Side-chain swaps in a minibinder against a putative Se/S carrier protein

The target is the putative Se/S carrier protein-like domain-containing protein from Candidatus Colimorpha enterica.

Target sequence, possibly a single domain of the protein: MANCLITFRSATYSMKARLALSRAGIAAREVKPDAEYTGRGCTHGLRIDCRMRRNAETILRDGGIPYSAVVGS

Starting minibinder, 72 residues: NSAFFKFFEKRIREAESYSDLFEIWDQVEIYRRSMLRSAGGEGAKEIRKDARELEKIAEEVVDRLEKEEKQN

The two are predicted to dock like this:
Amino acid sequence: MANCLITFRSATYSMKARLALSRAGIAAREVKPDAEYTGRGCTHGLRIDCRMRRNAETILRDGGIPYSAVVGS
Amino acid sequence: NSAFFKFFEKRIREAESYSDLFEIWDQVEIYRRSMLRSAGGEGAKEIRKDARELEKIAEEVVDRLEKEEKQN
Repeated sequence: MANCLITFRSATYSMKARLALSRAGIAAREVKPDAEYTGRGCTHGLRIDCRMRRNAETILRDGGIPYSAVVGS
Repeated sequence: NSAFFKFFEKRIREAESYSDLFEIWDQVEIYRRSMLRSAGGEGAKEIRKDARELEKIAEEVVDRLEKEEKQN
């Protein structure tokens, strides 16, 4: 099962995103982004099912929650 | 309000860091999933209502923590 990573520049945005996704029934788990991302100021990540990527992005954008990148793996 | 709600409301309101809040929310999701697995229709509605109330409380705590960071 492929997992996608959403990265954030702050814990505030990451937790707000997790709660917004939880409200929509999208499971998200906190993970520490790879060192490459932490060196760019992205200190927090949420791991989600890639099948929910577009829904998750829509929810975050509609909720005004800034995120940096969504990366598949 | 249920025992699930009362237990987690207290823990969420007492969170002093984002790390605390993330750990607490992991447990909320585990307990919610477990309770929903065994609940009937009316019980499931109550569990979901309580979870939405916990989400609102968690959002308030996030706003509090953000405000405290900016004042420090």

All structures and binding effects here are computational predictions, and none is measured by experiment.

Round 1. With L21H+D26L, binding is expected to decrease relative to the starting design, our current lead. In the lead, binder Leu21 rests against target Met15, and binder Asp26 forms a salt bridge with target Arg18. Both binder residues sit on helix 2. The variant cannot be placed reliably on the target, so we reason from the old contacts: histidine brings a polar ring to a greasy contact, and leucine removes the charge that pairs with the arginine. Either swap could be responsible, and neither is kept.

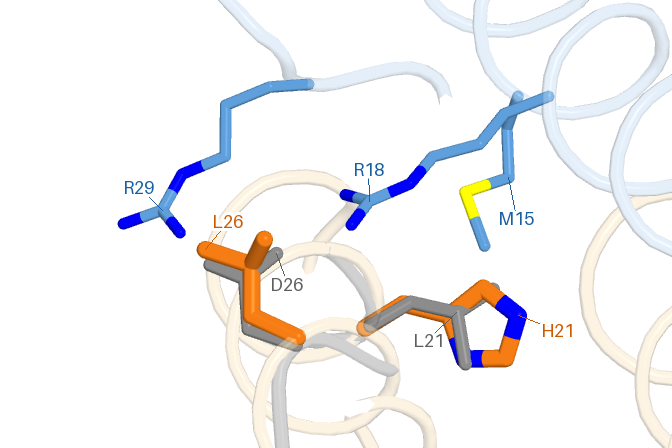
L21H+D26L laid onto the earlier design's pose near target Met15, Arg18 and Arg29, with old side chains in gray, new ones in orange and target residues in blue. Only one of the repeated predictions is pictured each time, with dashes for its possible hydrogen bonds; the text follows the consensus of the predictions, so the two can differ.

Round 2. Relative to the current lead, E59I+E66K is predicted to disfavor complex formation. These positions are on binder helix 3, where Glu59 lies against target Leu19, while Glu66 touches target Thr12 and pairs with target Lys16. No dependable bound structure emerges for the variant. A lysine at binder position 66 would replace an attraction with a repulsion, which is a plausible cause, but the effect of Ile59 cannot be separated from it. The lead stays.

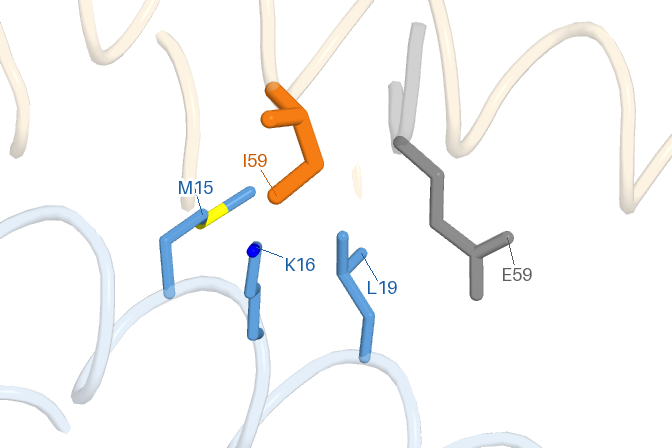
The E59I swap, shown with target Met15, Lys16 and Leu19.

Round 3. The F22L swap seems to hurt predicted binding. Binder Phe22, on helix 2, reaches target Ser14, Met15, Arg18 and Glu30. Leucine is also hydrophobic, but it is smaller and lacks a flat face. Its own contacts are unknown because the modelled complex is uncertain. Since this is a single swap, we can infer that hydrophobicity alone is not enough here and that the ring's shape or reach matters. Phe22 is retained.

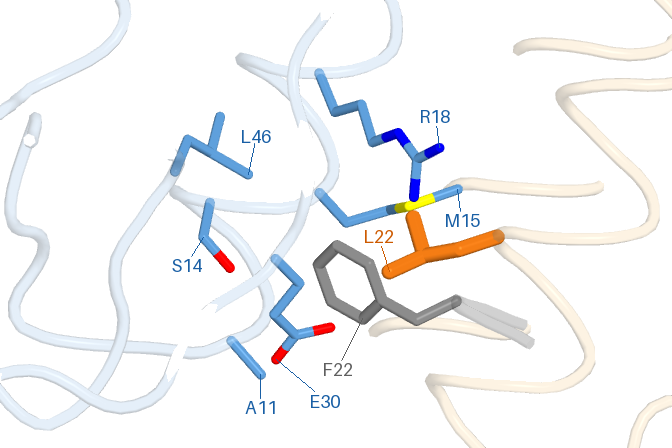
The F22L swap among target Ala11, Ser14, Met15, Arg18, Glu30 and Leu46.

Round 4. Once L21W+E29R is introduced, binding is expected to fall below that of the current lead. On binder helix 2, Leu21 contacts target Met15, and Glu29 joins Asp26 in pairing with target Arg18. The prediction does not settle on a binding arrangement for the variant. Tryptophan may be too bulky for the leucine's place, and the new arginine would put a positive charge beside the target's own. We cannot divide the blame, and both swaps are dropped.

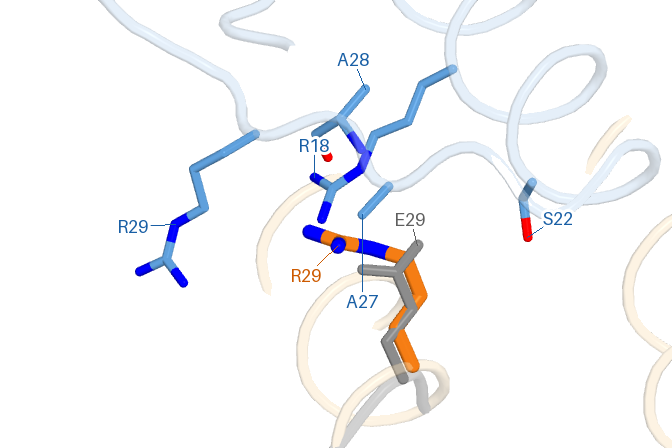
The E29R swap, overlaid on the earlier design's pose, with target Arg18, Ser22, Ala27, Ala28 and Arg29.

Round 5. Compared with the current lead, W25M+E55Y is computed to make complex formation less favorable. Binder Trp25 spreads from helix 2 across target Met15, Arg18 and Leu19. Binder Glu55, on helix 3, hydrogen-bonds to target Ser22 and leans on target Arg23. With no trustworthy placement of the variant, the explanation is tentative: a slender methionine probably cannot cover the surface that an indole ring does, and tyrosine may not reproduce the glutamate's hydrogen bond. The lead is unchanged.

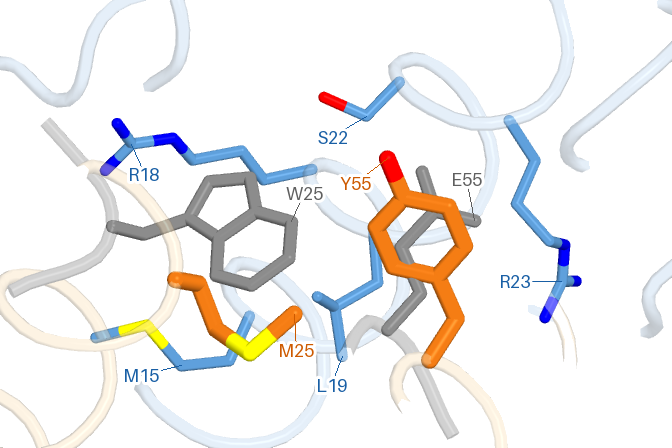
W25M+E55Y beside target Met15, Arg18, Leu19, Ser22 and Arg23.

Round 6. The E29Y+E66K pair appears to weaken modelled binding. In the current lead, binder Glu29 pairs with target Arg18, and binder Glu66 with target Lys16. The swaps neutralize the first acid and reverse the charge of the second, and the variant's position on the target is left in doubt. E66K also appears in round 2, which suggests that a positive charge suits this spot poorly, although it has a companion swap both times. Neither swap goes forward.

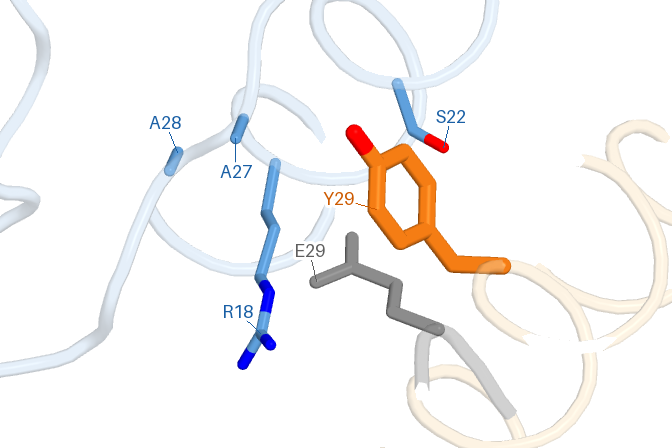
The E29Y swap near target Arg18, Ser22, Ala27 and Ala28.

Round 7. For D26E+E66D, the expectation is weaker binding than with the current lead. Both swaps preserve charge: the binder acid facing target Arg18 grows by one methylene group, and the one facing target Lys16 and Thr12 shrinks by one. The calculation gives no reliable view of the new contacts. Salt bridges depend on distance and angle as well as charge, so side-chain length probably matters at one or both positions. The original acids stay.

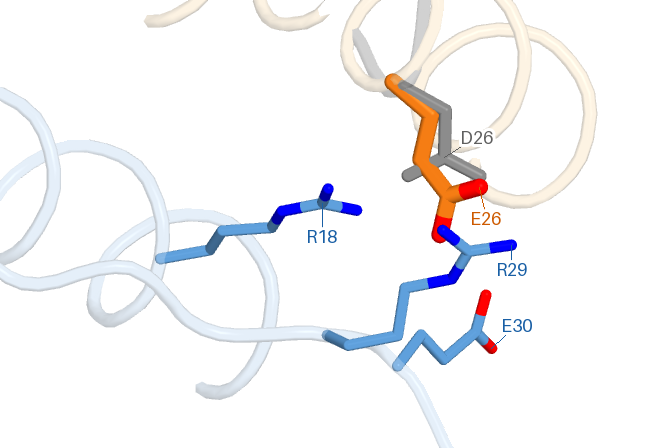
The D26E swap, superimposed on the earlier design's pose, with target Arg18, Arg29 and Glu30.

Round 8. Relative to the current lead, Y18F is predicted to favor complex formation strongly. Binder Tyr18, on helix 2, sits against target Ala11 and Thr12 and hydrogen-bonds to that threonine. Phe18 keeps both packing contacts and loses the hydrogen bond, so the contacts alone do not explain the gain. One possibility is that the hydroxyl costs more to remove from water than its bond repays. A hydrogen bond in a model is not automatically an asset. The Y18F variant becomes the current lead.

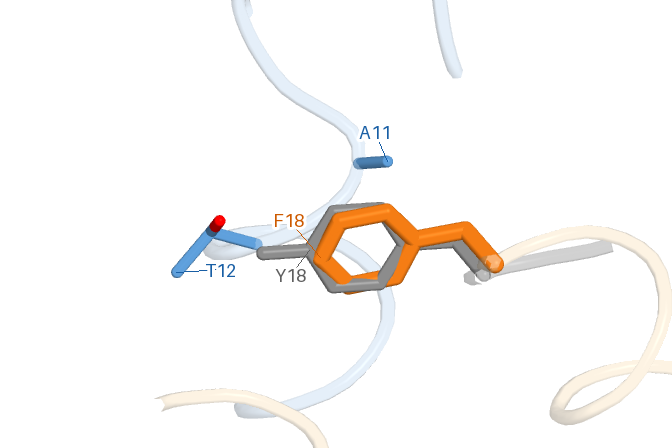
The Y18F swap next to target Ala11 and Thr12.

Round 9. The F22W swap seems to hurt badly in the prediction. In the current lead, binder Phe22 contacts target Ala11, Met15, Glu30 and His44. Trp22 keeps target Met15 and Glu30 and adds a hydrogen bond to the latter, but loses the other partners. On the neighboring helix, binder Glu55 also loses its hydrogen bond to target Ser22. The larger ring may fit poorly and shift the binder. Together with round 3, this suggests a site selective for size and shape, and the swap is dropped.

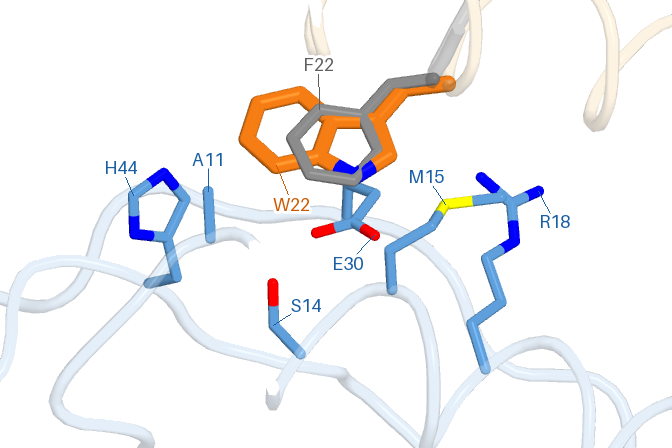
The F22W swap among target Ala11, Ser14, Met15, Arg18, Glu30 and His44.

Round 10. With R52W+E66L, binding is expected to drop far below that of the current lead. The positions lie well apart on binder helix 3: in this lead, Arg52 touches target Arg23 and Glu66 touches target Thr12. The variant yields no convincing docked structure. Both swaps replace a charged side chain with a hydrophobic one, which may be unsuitable near the edges of the interface, and Leu66 gives up any chance of pairing with target Lys16. Their separate effects are unknown, and neither is kept.

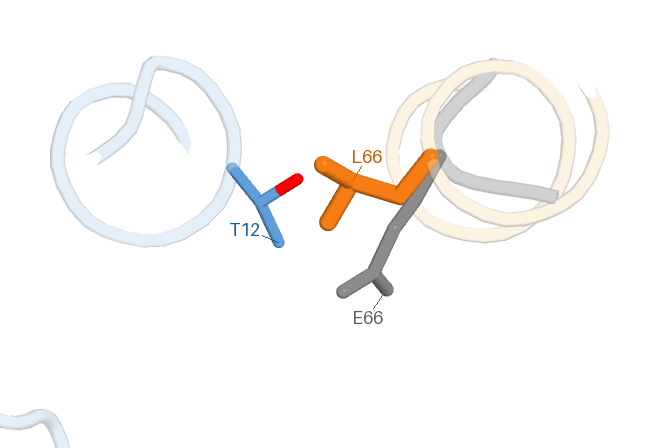
The E66L swap, laid onto the earlier design's pose, beside target Thr12.

Round 11. Against the current lead, D26P+A58Y is predicted to disfavor complex formation sharply. Binder Asp26 pairs with target Arg18, and the small binder Ala58, on helix 3, meets target Leu19. Proline removes the charge and tends to disrupt a helix because it lacks a backbone amide hydrogen. Tyrosine needs far more room than alanine and could push the surfaces apart. Both explanations remain inferences, as the variant's binding mode is unresolved. The lead stands.

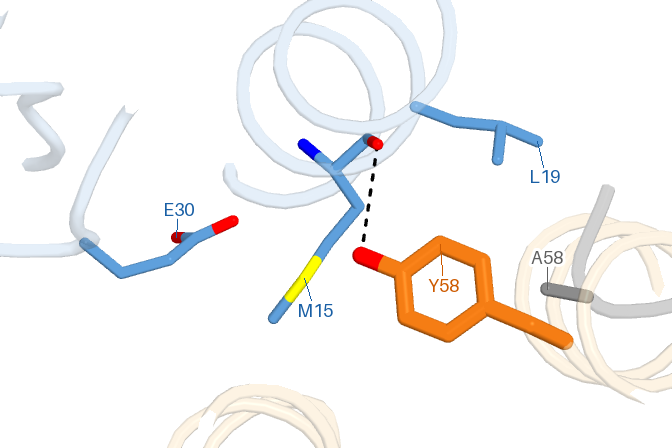
The A58Y swap with target Met15, Leu19 and Glu30.

Round 12. The F18M swap seems to make little difference to predicted binding. Binder Phe18 contacts target Ala11 and Thr12, whereas Met18 contacts target Ala11 and Met15. An aromatic ring therefore appears unnecessary here. Read alongside round 8, the result suggests that this position prefers a fairly large nonpolar side chain without a polar tip. With no clear gain from methionine, Phe18 stays.

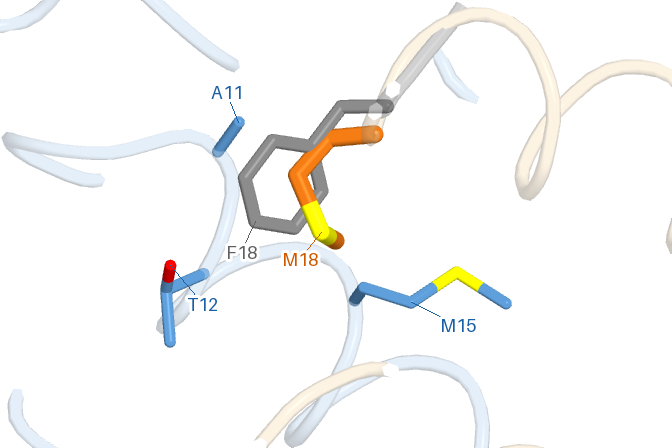
The F18M swap near target Ala11, Thr12 and Met15.

Round 13. Once R52Y is made, binding is expected to decrease relative to the current lead. Binder Arg52 lies against target Arg23, and so does Tyr52. One might expect that removing a positive charge beside another would help, and the contacts do not explain why it does not. Both variants with an aromatic residue here fare worse, though only this one isolates the position. Arg52 is retained.

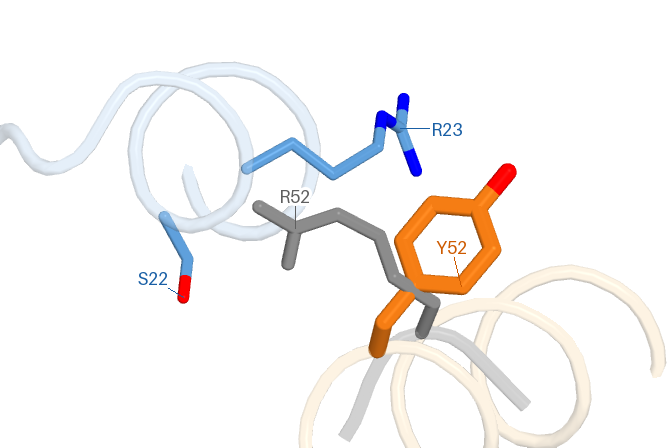
The R52Y swap beside target Ser22 and Arg23.

Round 14. Relative to the current lead, S19D+F22H is computed to favor complex formation by a large margin. Binder Ser19, on helix 2, has no persistent target contact, while Asp19 forms a salt bridge with target Lys32 but also approaches the like charge of target Glu30. Binder His22 keeps the phenylalanine's contacts with target Met15 and Glu30 and gives up target Ala11 and His44. It also packs against target Arg18 and hydrogen-bonds to it, including through the backbone. Elsewhere, binder Asp63 loses its salt bridge with target Lys16. Histidine plausibly offers the flat ring that leucine lacks, without tryptophan's bulk, and adds polar atoms suited to a partly charged site. Neither swap is tested alone, so the credit belongs to the pair, and both enter the lead.

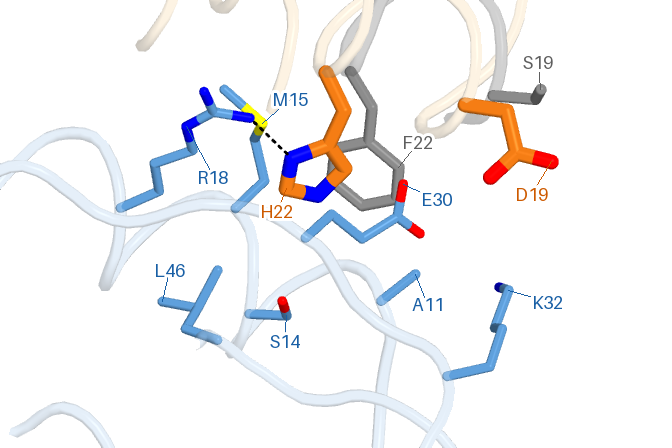
S19D+F22H with target residues including Met15, Arg18, Glu30 and Lys32.

Round 15. The R33Y swap appears to leave modelled binding about where it is. Neither arginine nor tyrosine at this position on binder helix 2 makes a lasting contact with the target, which fits the outcome. The salt bridge between binder Asp63 and target Lys16 returns without an evident benefit, suggesting that it is not decisive. The current lead keeps Arg33.

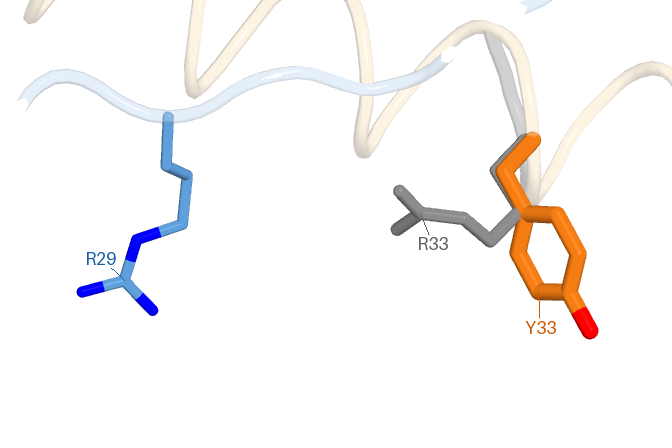
The R33Y swap, shown with target Arg29.

Round 16. With E55I+E59F, binding is expected to increase relative to the current lead. On binder helix 3, Glu55 touches target Ser22 and Arg23 and hydrogen-bonds to the serine, while Glu59 forms a salt bridge with that arginine. Ile55 keeps the packing without the hydrogen bond, and Phe59 trades the salt bridge for a broad contact with target Lys16, Leu19, Ala20 and Arg23. Target Ser22 finds new hydrogen-bond partners in binder Trp25 and Glu29, and the latter gives up its bridge to target Arg18. Lysine and arginine have long nonpolar stems, so covering these along with the leucine and alanine may outweigh the lost charge pairs. The two swaps cannot be assessed separately, and both are carried forward.

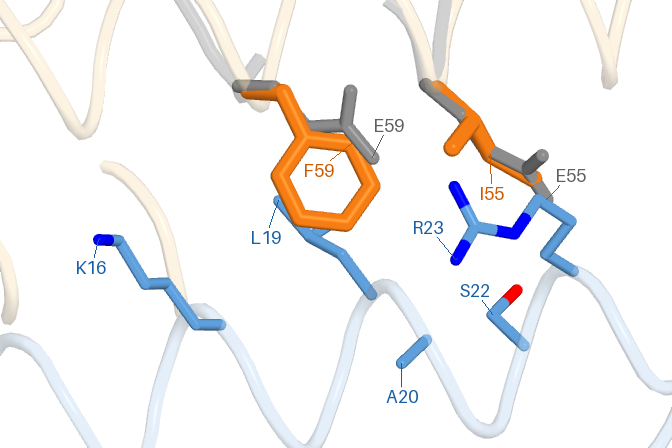
E55I+E59F with target Lys16, Leu19, Ala20, Ser22 and Arg23.

The best design overall is Y18F+S19D+F22H+E55I+E59F. It is predicted to bind far better than the starting design, and its interface is modelled with confidence.

Final sequence: NSAFFKFFEKRIREAESFDDLHEIWDQVEIYRRSMLRSAGGEGAKEIRKDARELIKIAFEVVDRLEKEEKQN

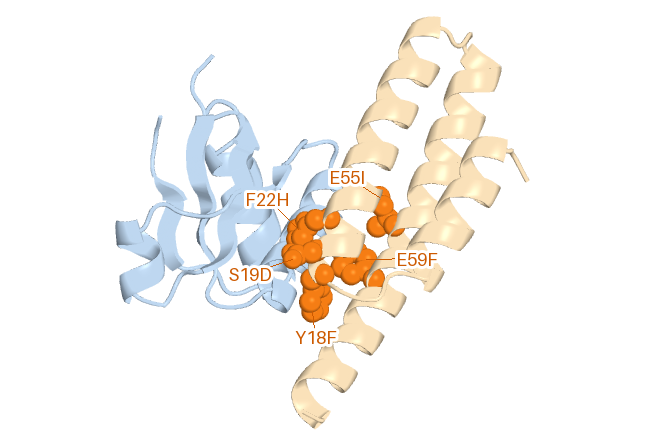
The whole final complex, with the target in pale blue, the binder in pale orange and the side chains that differ from the start as orange spheres.

What does this target want from a binder? The predictions favor nonpolar coverage of the target helix running from Ala11 to Arg23, centered on its Met15 and Leu19. Binder Leu21, Trp25, Ala58 and Val62 supply the middle of that surface, although none is varied alone. At one end, binder position 18 does best with phenylalanine or methionine. Toward the other, binder Ile55 and Phe59 together are favored over two glutamates.

Around this surface, the predictions favor well-placed polar groups. Binder position 22 suits a compact ring, with the best result coming from histidine, hydrogen-bonded to target Arg18 and accompanied by binder Asp19. That aspartate's own role is uncertain, since its bridge to target Lys32 is absent from the final model. Binder Asp26 and Glu66 provide the acids that meet target Arg18 and Lys16.

The clearest things to avoid, each predicted from a single swap, are tyrosine at binder position 18 or 52 and leucine or tryptophan at 22. Paired swaps add more tentative warnings against changing the charge or length of the acids at 26 and 66, putting a positive charge at 29, placing proline within helix 2, shrinking Trp25, making position 21 polar, or adding bulk at 21 or 58.